Scientist: What is the target here, and where on it does the binder sit?

Colleague: It is an Rrf2 family transcriptional regulator from Bacteria, possibly just one domain of it; proteins of this family bind DNA and control gene expression. The site combines helix residues T19, F20, D29, F30, G33, S34, L142, E145 and N146 with loop residues D23, Y24, K25, T27, N36 and K148. That gives it greasy and aromatic patches, with acidic D23, D29 and E145 and basic K25 and K148 among them.
Target sequence: MQISSRFTLAIHIFACVDTFKDDYKVTSDFIAGSTNVNPVIIRKILGQLKAAGLIEVARGTGGTTIAKPLSEITFLDIYRAVECVEENQLFHFHENPNTACPVGRNIHHVLDEKLDRVQKAMERELQSITLEDVREDLKKYLEQENNK

Scientist: And the binder we start from?

Colleague: A three-helix minibinder, with a lysine-rich beginning and an arginine-rich end. The model cannot place it on the target with any confidence, so its starting contacts are unknown. Nobody has measured binding here: the structures and the effects of the edits alike come out of a structure prediction model.
Starting binder: GKKKKKKKKKAREEKQAYRRAYLQELFAAWFDFRRYAGPDERRELYALPQQGFRLLENSDTPASLRRAEREARRLMARARRLLRAIKRRRRRR

Here is the predicted structure of the unmutated complex.
Amino acid sequence: MQISSRFTLAIHIFACVDTFKDDYKVTSDFIAGSTNVNPVIIRKILGQLKAAGLIEVARGTGGTTIAKPLSEITFLDIYRAVECVEENQLFHFHENPNTACPVGRNIHHVLDEKLDRVQKAMERELQSITLEDVREDLKKYLEQENNK
Amino acid sequence: GKKKKKKKKKAREEKQAYRRAYLQELFAAWFDFRRYAGPDERRELYALPQQGFRLLENSDTPASLRRAEREARRLMARARRLLRAIKRRRRRR
Repeated sequence: MQISSRFTLAIHIFACVDTFKDDYKVTSDFIAGSTNVNPVIIRKILGQLKAAGLIEVARGTGGTTIAKPLSEITFLDIYRAVECVEENQLFHFHENPNTACPVGRNIHHVLDEKLDRVQKAMERELQSITLEDVREDLKKYLEQENNK
Repeated sequence: GKKKKKKKKKAREEKQAYRRAYLQELFAAWFDFRRYAGPDERRELYALPQQGFRLLENSDTPASLRRAEREARRLMARARRLLRAIKRRRRRR
């Protein structure tokens, strides 16, 4: 299984809100225009981010605001907020290996620690990247465009 | 019937296309707005068309829809005049 497009859409939402907050009311329709994604999907992701305490959303035509400093919002926070299916796990072990088979009764013994190690490595890397890092990089590209 | 359902679908598609086209114009002009427009003008560029879209969405009779369409066109025309005025400020630098 792979991290869904909801993860990158969530980051795109934060980038829109931060970049345009002084110019426009950043609504789900505004964000849908930037992401080129149906507003229904954007509203679902906004609901997930709100439930995780990462944004505030006014109902109807209200705008979105970021609830915490960008340096305090990690990629792991976003992953857990929007990739809530199946307990946020990369791997989903097949059920009920046949314990009458020597391989079947031992496959968990062989794989469980290795899969956990990979999962933890992914989570550590996600924890190390913040939305402030995203803002800094986006700012550089926007400054390059503005200077042309 | 079928004719009524087809007409409703076409109207929805036209509204979505109109909204998308305007947002593309806003995105393309964003650097000009930040350089040559005040914050109230920038917010109004988004707010005027959005008000028009809300009027259309909230209309549920033929008469209220016709009134909403007229007002939405007026609001969009006002937003486009403001956009043109801001772009002219760029040319004067």

Scientist: The first trial puts an acid in helix 1 of the binder. Could I trouble you to assess whether L26E turns this into a better or a worse binder?

Colleague: A worse binder, by prediction, so the baseline stays as it is. Neither L26 nor E26 has a reliably placed contact, so the contacts cannot say why. In general terms, the edit trades a greasy side chain for a charged one, which would suit an exposed position better than a buried one.

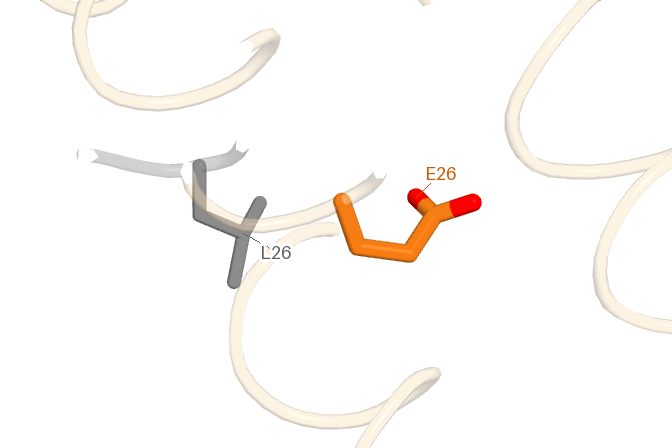
L26E in close-up, old side chain gray and new one orange, with the old binder laid onto the new pose and no target residue (blue) close enough to be drawn. In every panel, a dashed line is a polar contact in that particular model; only those that persist from model to model count as bonds in the text.

Scientist: Next is W30L, also in helix 1. Would it be considered an affinity-maturing change?

Colleague: No, it is predicted to erode affinity, and W30 stays in the baseline. The pose is again too uncertain to compare contacts. Leucine keeps the greasy character but is smaller and has no aromatic ring, so lost size or aromaticity may matter.

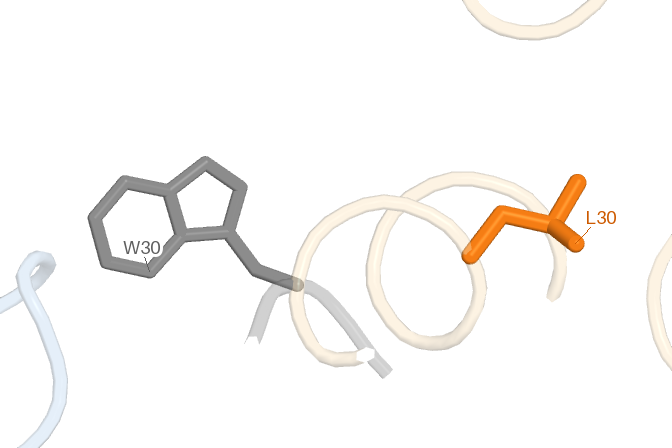
W30L in close-up, with the old binder laid onto the new pose and no target residue close enough to be drawn.

Scientist: The same position gets a polar side chain in the next trial. Is the W30N variant predicted to bind the target more strongly?

Colleague: No, it appears to bind more weakly, and the baseline is unchanged. There is still no trustworthy pose on either side of the edit. Asparagine is small and polar, so it gives up both the bulk and the greasy surface of tryptophan. Leucine gives up only part of that and is also predicted to lose.

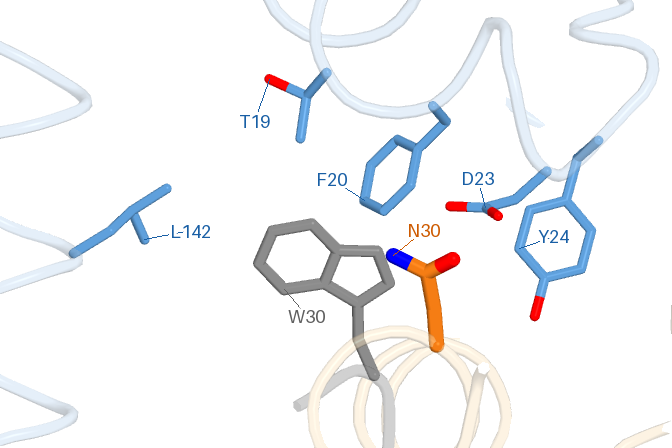
W30N in close-up, with target residues T19, F20, D23, Y24 and L142.

Scientist: Now R34Y, near the end of helix 1. In which direction does it shift affinity for the target?

Colleague: Downward; affinity likely drops, and R34 is kept. The edit swaps a positive charge for an aromatic ring, but with neither side chain confidently placed, the contacts offer no explanation.

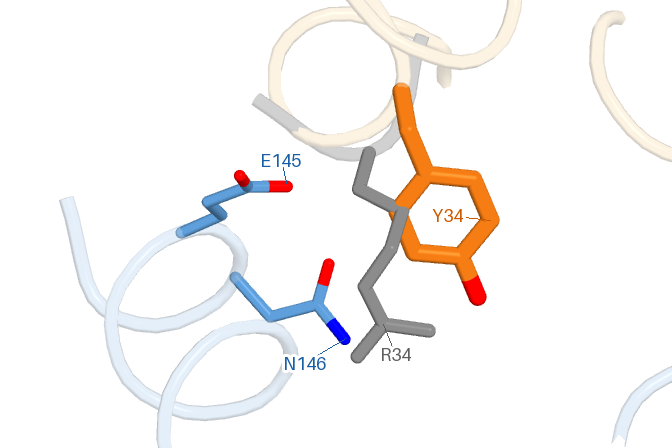
R34Y in close-up, with the old binder laid onto the new pose and target residues E145 and N146.

Scientist: The next trial is R20Q, early in helix 1. Does it make a better or a worse binder?

Colleague: A better binder, and by a large predicted margin, so Q20 joins the baseline. R20 has no dependable contact beforehand; Q20 now comes loosely near the target's N36. That one light contact hardly accounts for so large a gain. Removing a positive charge while staying polar may help, but that is a guess. What changes most is that the model now settles on a pose, so contacts can be compared from here on.

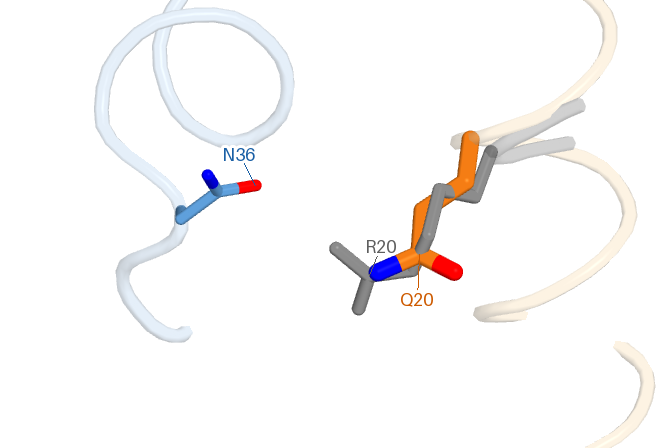
R20Q in close-up, with target residue N36.

Scientist: Right beside it is R19. Would R19H count as affinity-maturing?

Colleague: No, the prediction is that it erodes affinity, so R19 stays. In the baseline, R19 lies against the target's D29 and forms a salt bridge with it. H19 still touches D29 and hydrogen-bonds to its backbone, but the salt bridge is gone. Histidine is mostly uncharged at neutral pH, so a weaker charge match with D29 is the likely reason.

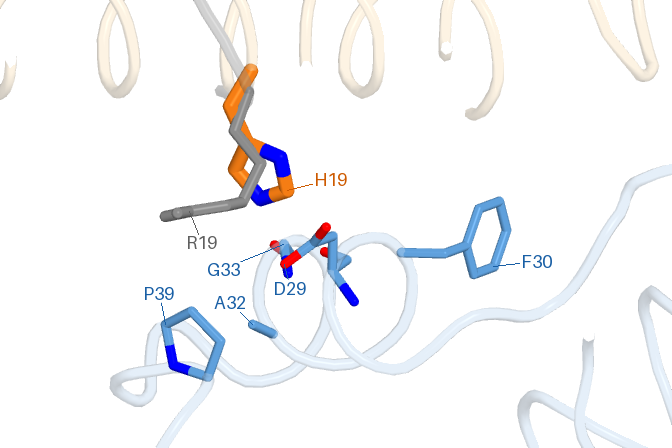
R19H in close-up, with target residues D29, F30, A32, G33 and P39.

Scientist: Two edits come together next: Q24N in helix 1 and Y46S in helix 2. Is the Q24N + Y46S variant predicted to bind more strongly?

Colleague: Yes, it appears to bind more strongly, a plain gain, and both edits enter the baseline. Position 24 has no steady contact with the target before or after. At position 46, tyrosine rests on Y24 and K25, while serine rests on D23 and Y24. Elsewhere, Q20 now meets G33, L26 meets F30 and Q50 meets Y24, whereas W30 and F31 let go of L142 and F33 lets go of D23. The smaller serine may give its neighbors room to resettle, but the two edits are never tried apart, so neither can claim the gain.

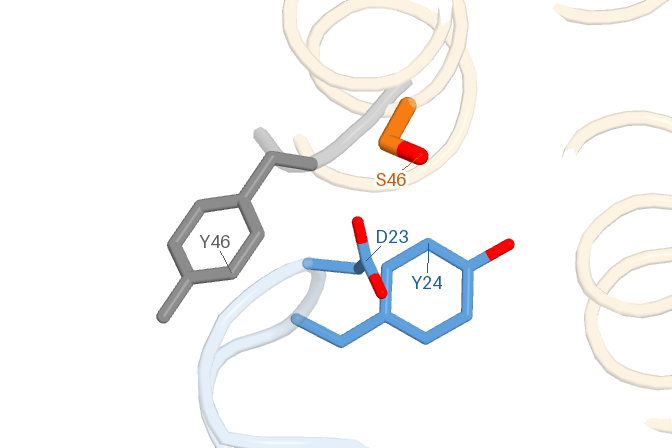
Y46S in close-up, with the old binder laid onto the new pose and target residues D23 and Y24.

Scientist: Back in helix 1, which way does F27M push affinity?

Colleague: Downward, by prediction, and F27 stays. The phenylalanine nestles against the target's F20, F30, G33 and S34. Methionine is greasy too, but it keeps only F30 and S34. A flexible chain probably replaces an aromatic ring poorly beside two target phenylalanines.

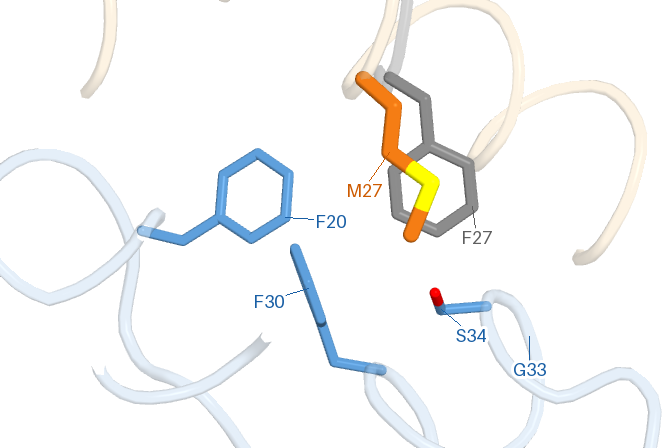
F27M in close-up, with target residues F20, F30, G33 and S34.

Scientist: Another pair in helix 1: A29P + F31Y. Better or worse binder?

Colleague: A much worse binder, according to the prediction, and neither edit is kept. Beforehand, A29 only grazes Y24, while F31 sits against E145 and N146. Afterward, the model loses its confident pose altogether. Proline tends to disrupt a helix, which makes it a natural suspect, but the trial cannot separate it from the hydroxyl that tyrosine adds at position 31.

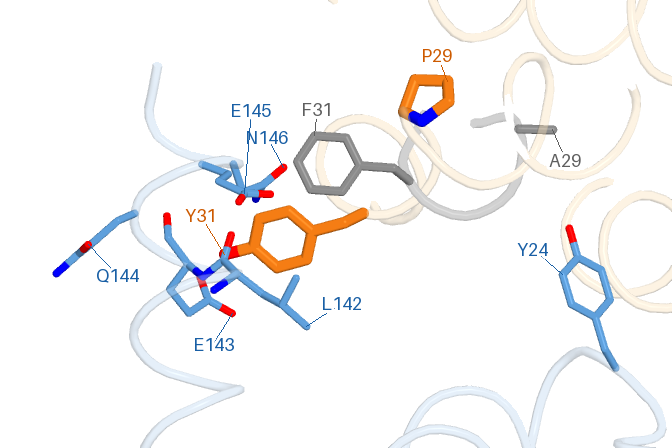
A29P and F31Y in close-up, with the variant laid onto the earlier design's pose and target residues Y24, L142, E143, Q144, E145 and N146.

Scientist: Helix 2 has its own pair, R42L + E57N. Is that an affinity-maturing change?

Colleague: No, it is predicted to erode affinity severely, so R42 and E57 both stay. R42 forms a salt bridge with the target's D23; L42 still touches D23 but cannot pair with its charge. E57 hydrogen-bonds to T27, though its negative charge also lies close to D29. N57 removes that clash of charges, yet it loses T27 and only skims D29. R19 also comes away from D29. Lost charge pairing and polar contact fit the drop, but the two edits' shares cannot be told apart.

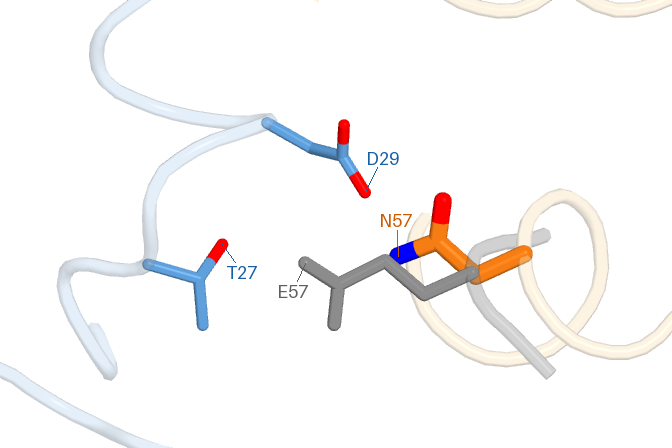
E57N in close-up, with target residues T27 and D29.

Scientist: The next trial reverses a charge in helix 2. Is the R54D variant predicted to bind the target more strongly?

Colleague: Yes, it appears to bind more strongly, a plain improvement, and D54 becomes part of the baseline. R54 holds its positive charge close to the target's K25, which is also positive. D54 forms a salt bridge with K25 instead. Turning repulsion into attraction is the likely reason, and it seems to outweigh the loss of L26's contact with F30 and of E57's hydrogen bond to T27.

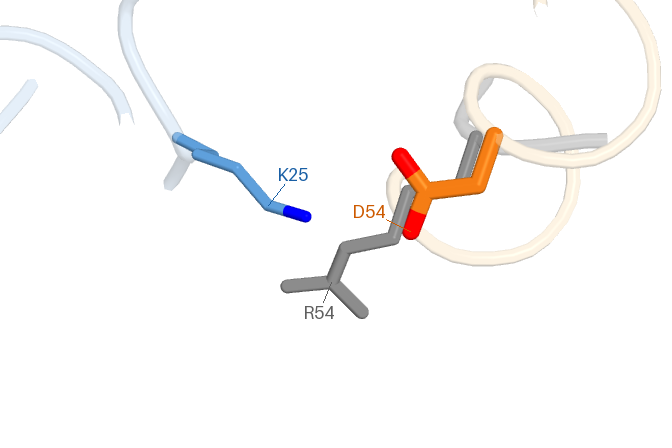
R54D in close-up, with target residue K25.

Scientist: Position 19 comes up again, now with an aromatic side chain. Predict the direction for R19Y.

Colleague: Downward, and steeply; affinity likely drops a lot, so R19 remains. Y19 still rests on D29, but it has no positive charge to offer that acid, and histidine's predicted loss fits the same reading. The whole pose shifts too. F31 gains L142 and R34 gains D23, while R35 loses its contacts with N146 and K148, so the damage reaches beyond position 19.

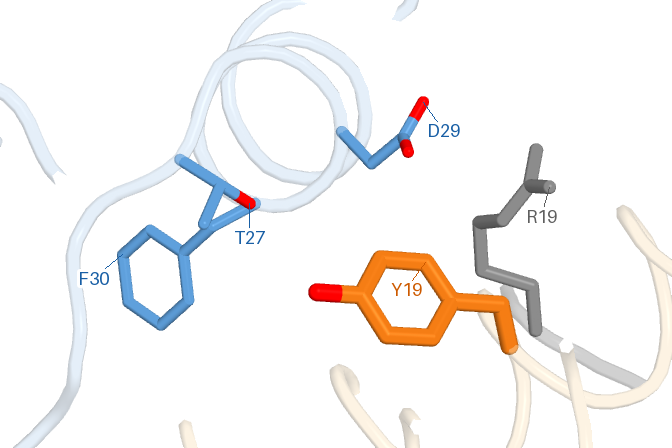
R19Y in close-up, with target residues T27, D29 and F30.

Scientist: R90A sits far away in helix 3, in the arginine-rich end. Better or worse?

Colleague: Worse, by a large predicted margin, and R90 is retained. Neither R90 nor A90 has a steady contact with the target. R35 loses N146 and K148, while F33 gains D23 and Y24 and Q50 gains T61. Those changes don't clearly explain so large a drop, so it is best left unexplained.

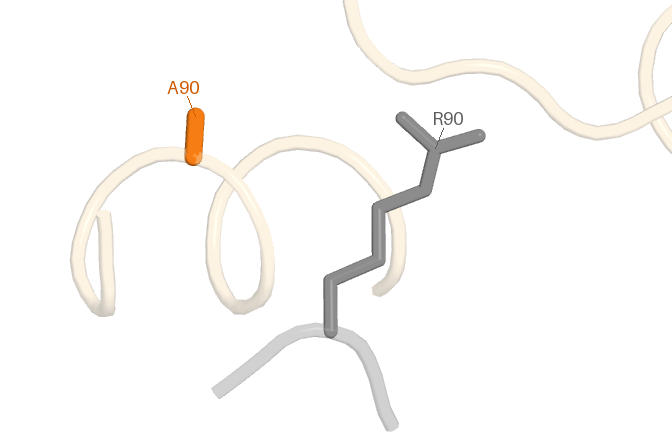
R90A in close-up, with the old binder laid onto the new pose and no target residue close enough to be drawn.

Scientist: What about R35 itself, at the end of helix 1? Does R35K mature affinity?

Colleague: No, affinity is predicted to stay flat, and the baseline keeps R35. Arginine touches N146 and hydrogen-bonds to the backbones of N146 and K148. Lysine keeps the contact with N146 but not those hydrogen bonds. Since lysine is also long and positively charged, those shared features may be enough here.

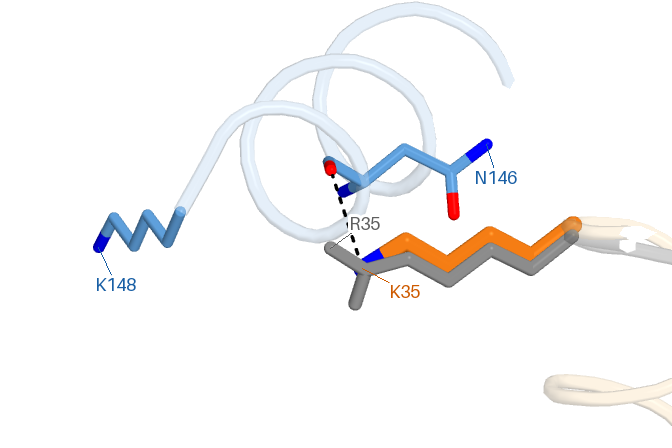
R35K in close-up, with target residues N146 and K148.

Scientist: Position 29 returns, this time with A29V. Is it predicted to bind more strongly?

Colleague: No, it appears comparable, so A29 stays. Valine gives up alanine's faint contact with Y24. Around it, L26 gains F30 and F33 gains D23 and Y24, while F31 loses N146 and R35 loses its hydrogen bond to the backbone of K148. Those gains and losses may roughly cancel.

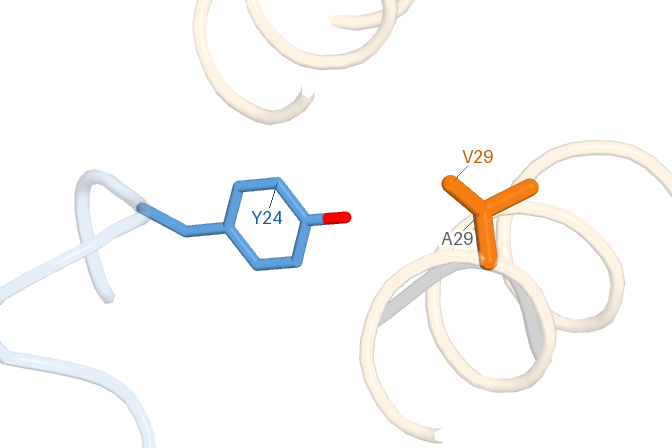
A29V in close-up, with target residue Y24.

Scientist: And the pair R35E + E57D, across helices 1 and 2: which direction?

Colleague: Downward; affinity likely drops, and neither edit is adopted. E35 loses the contacts R35 makes with N146 and K148, and D57 no longer reaches D29. The pose shifts as well: F27 leaves F20 and S46 leaves D23 and Y24, while F31 gains L142 and F33 gains D23 and Y24. Lysine's neutral result suggests that reversing the charge at position 35 hurts, but E57D may contribute.

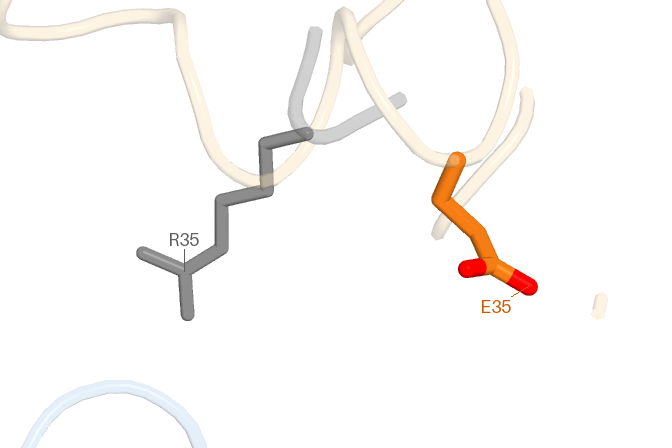
R35E in close-up, with the old binder laid onto the new pose and no target residue close enough to be drawn.

Scientist: So which design finishes best?

Colleague: The one carrying R20Q, Q24N, Y46S and R54D. It is predicted to bind far better than the start, and its modelled pose is confident.
Final binder: GKKKKKKKKKAREEKQAYRQAYLNELFAAWFDFRRYAGPDERRELSALPQQGFDLLENSDTPASLRRAEREARRLMARARRLLRAIKRRRRRR

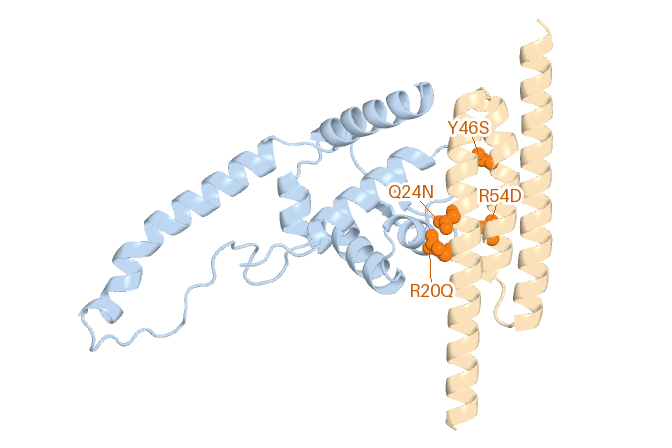
The whole final complex, target pale blue and binder pale orange, with the side chains that differ from the start as orange spheres.

Scientist: What does this target want from a binder, then?

Colleague: The predictions favor a greasy, largely aromatic face on helix 1. L23 and F27 cover F30, with F27 also reaching F20. W30 spans T19, F20, Y24 and L142 and hydrogen-bonds to D23; both smaller replacements there are predicted to lose. L26 lies on Y24, and an acid at that position is disfavored. F31 meets E145 and N146, and in helix 2, F53 adds to the cover over D29 and F30.

Around that face, charges should oppose the target's. Position 19 favors arginine beside D29, position 54 favors aspartate beside K25, and position 35 tolerates arginine or lysine, but probably not glutamate. Neutral, polar Q20 suits G33, where its side chain hydrogen-bonds to the backbone, and Q50 does the same at K25. Serine at position 46 works in company with N24.

What to avoid is a positive charge near K25, a shrunken side chain at position 30 and, probably, proline within helix 1. E57 remains a puzzle: it sits near D29 despite their like charges, yet both replacements come in losing pairs, so the safer course is to leave it alone.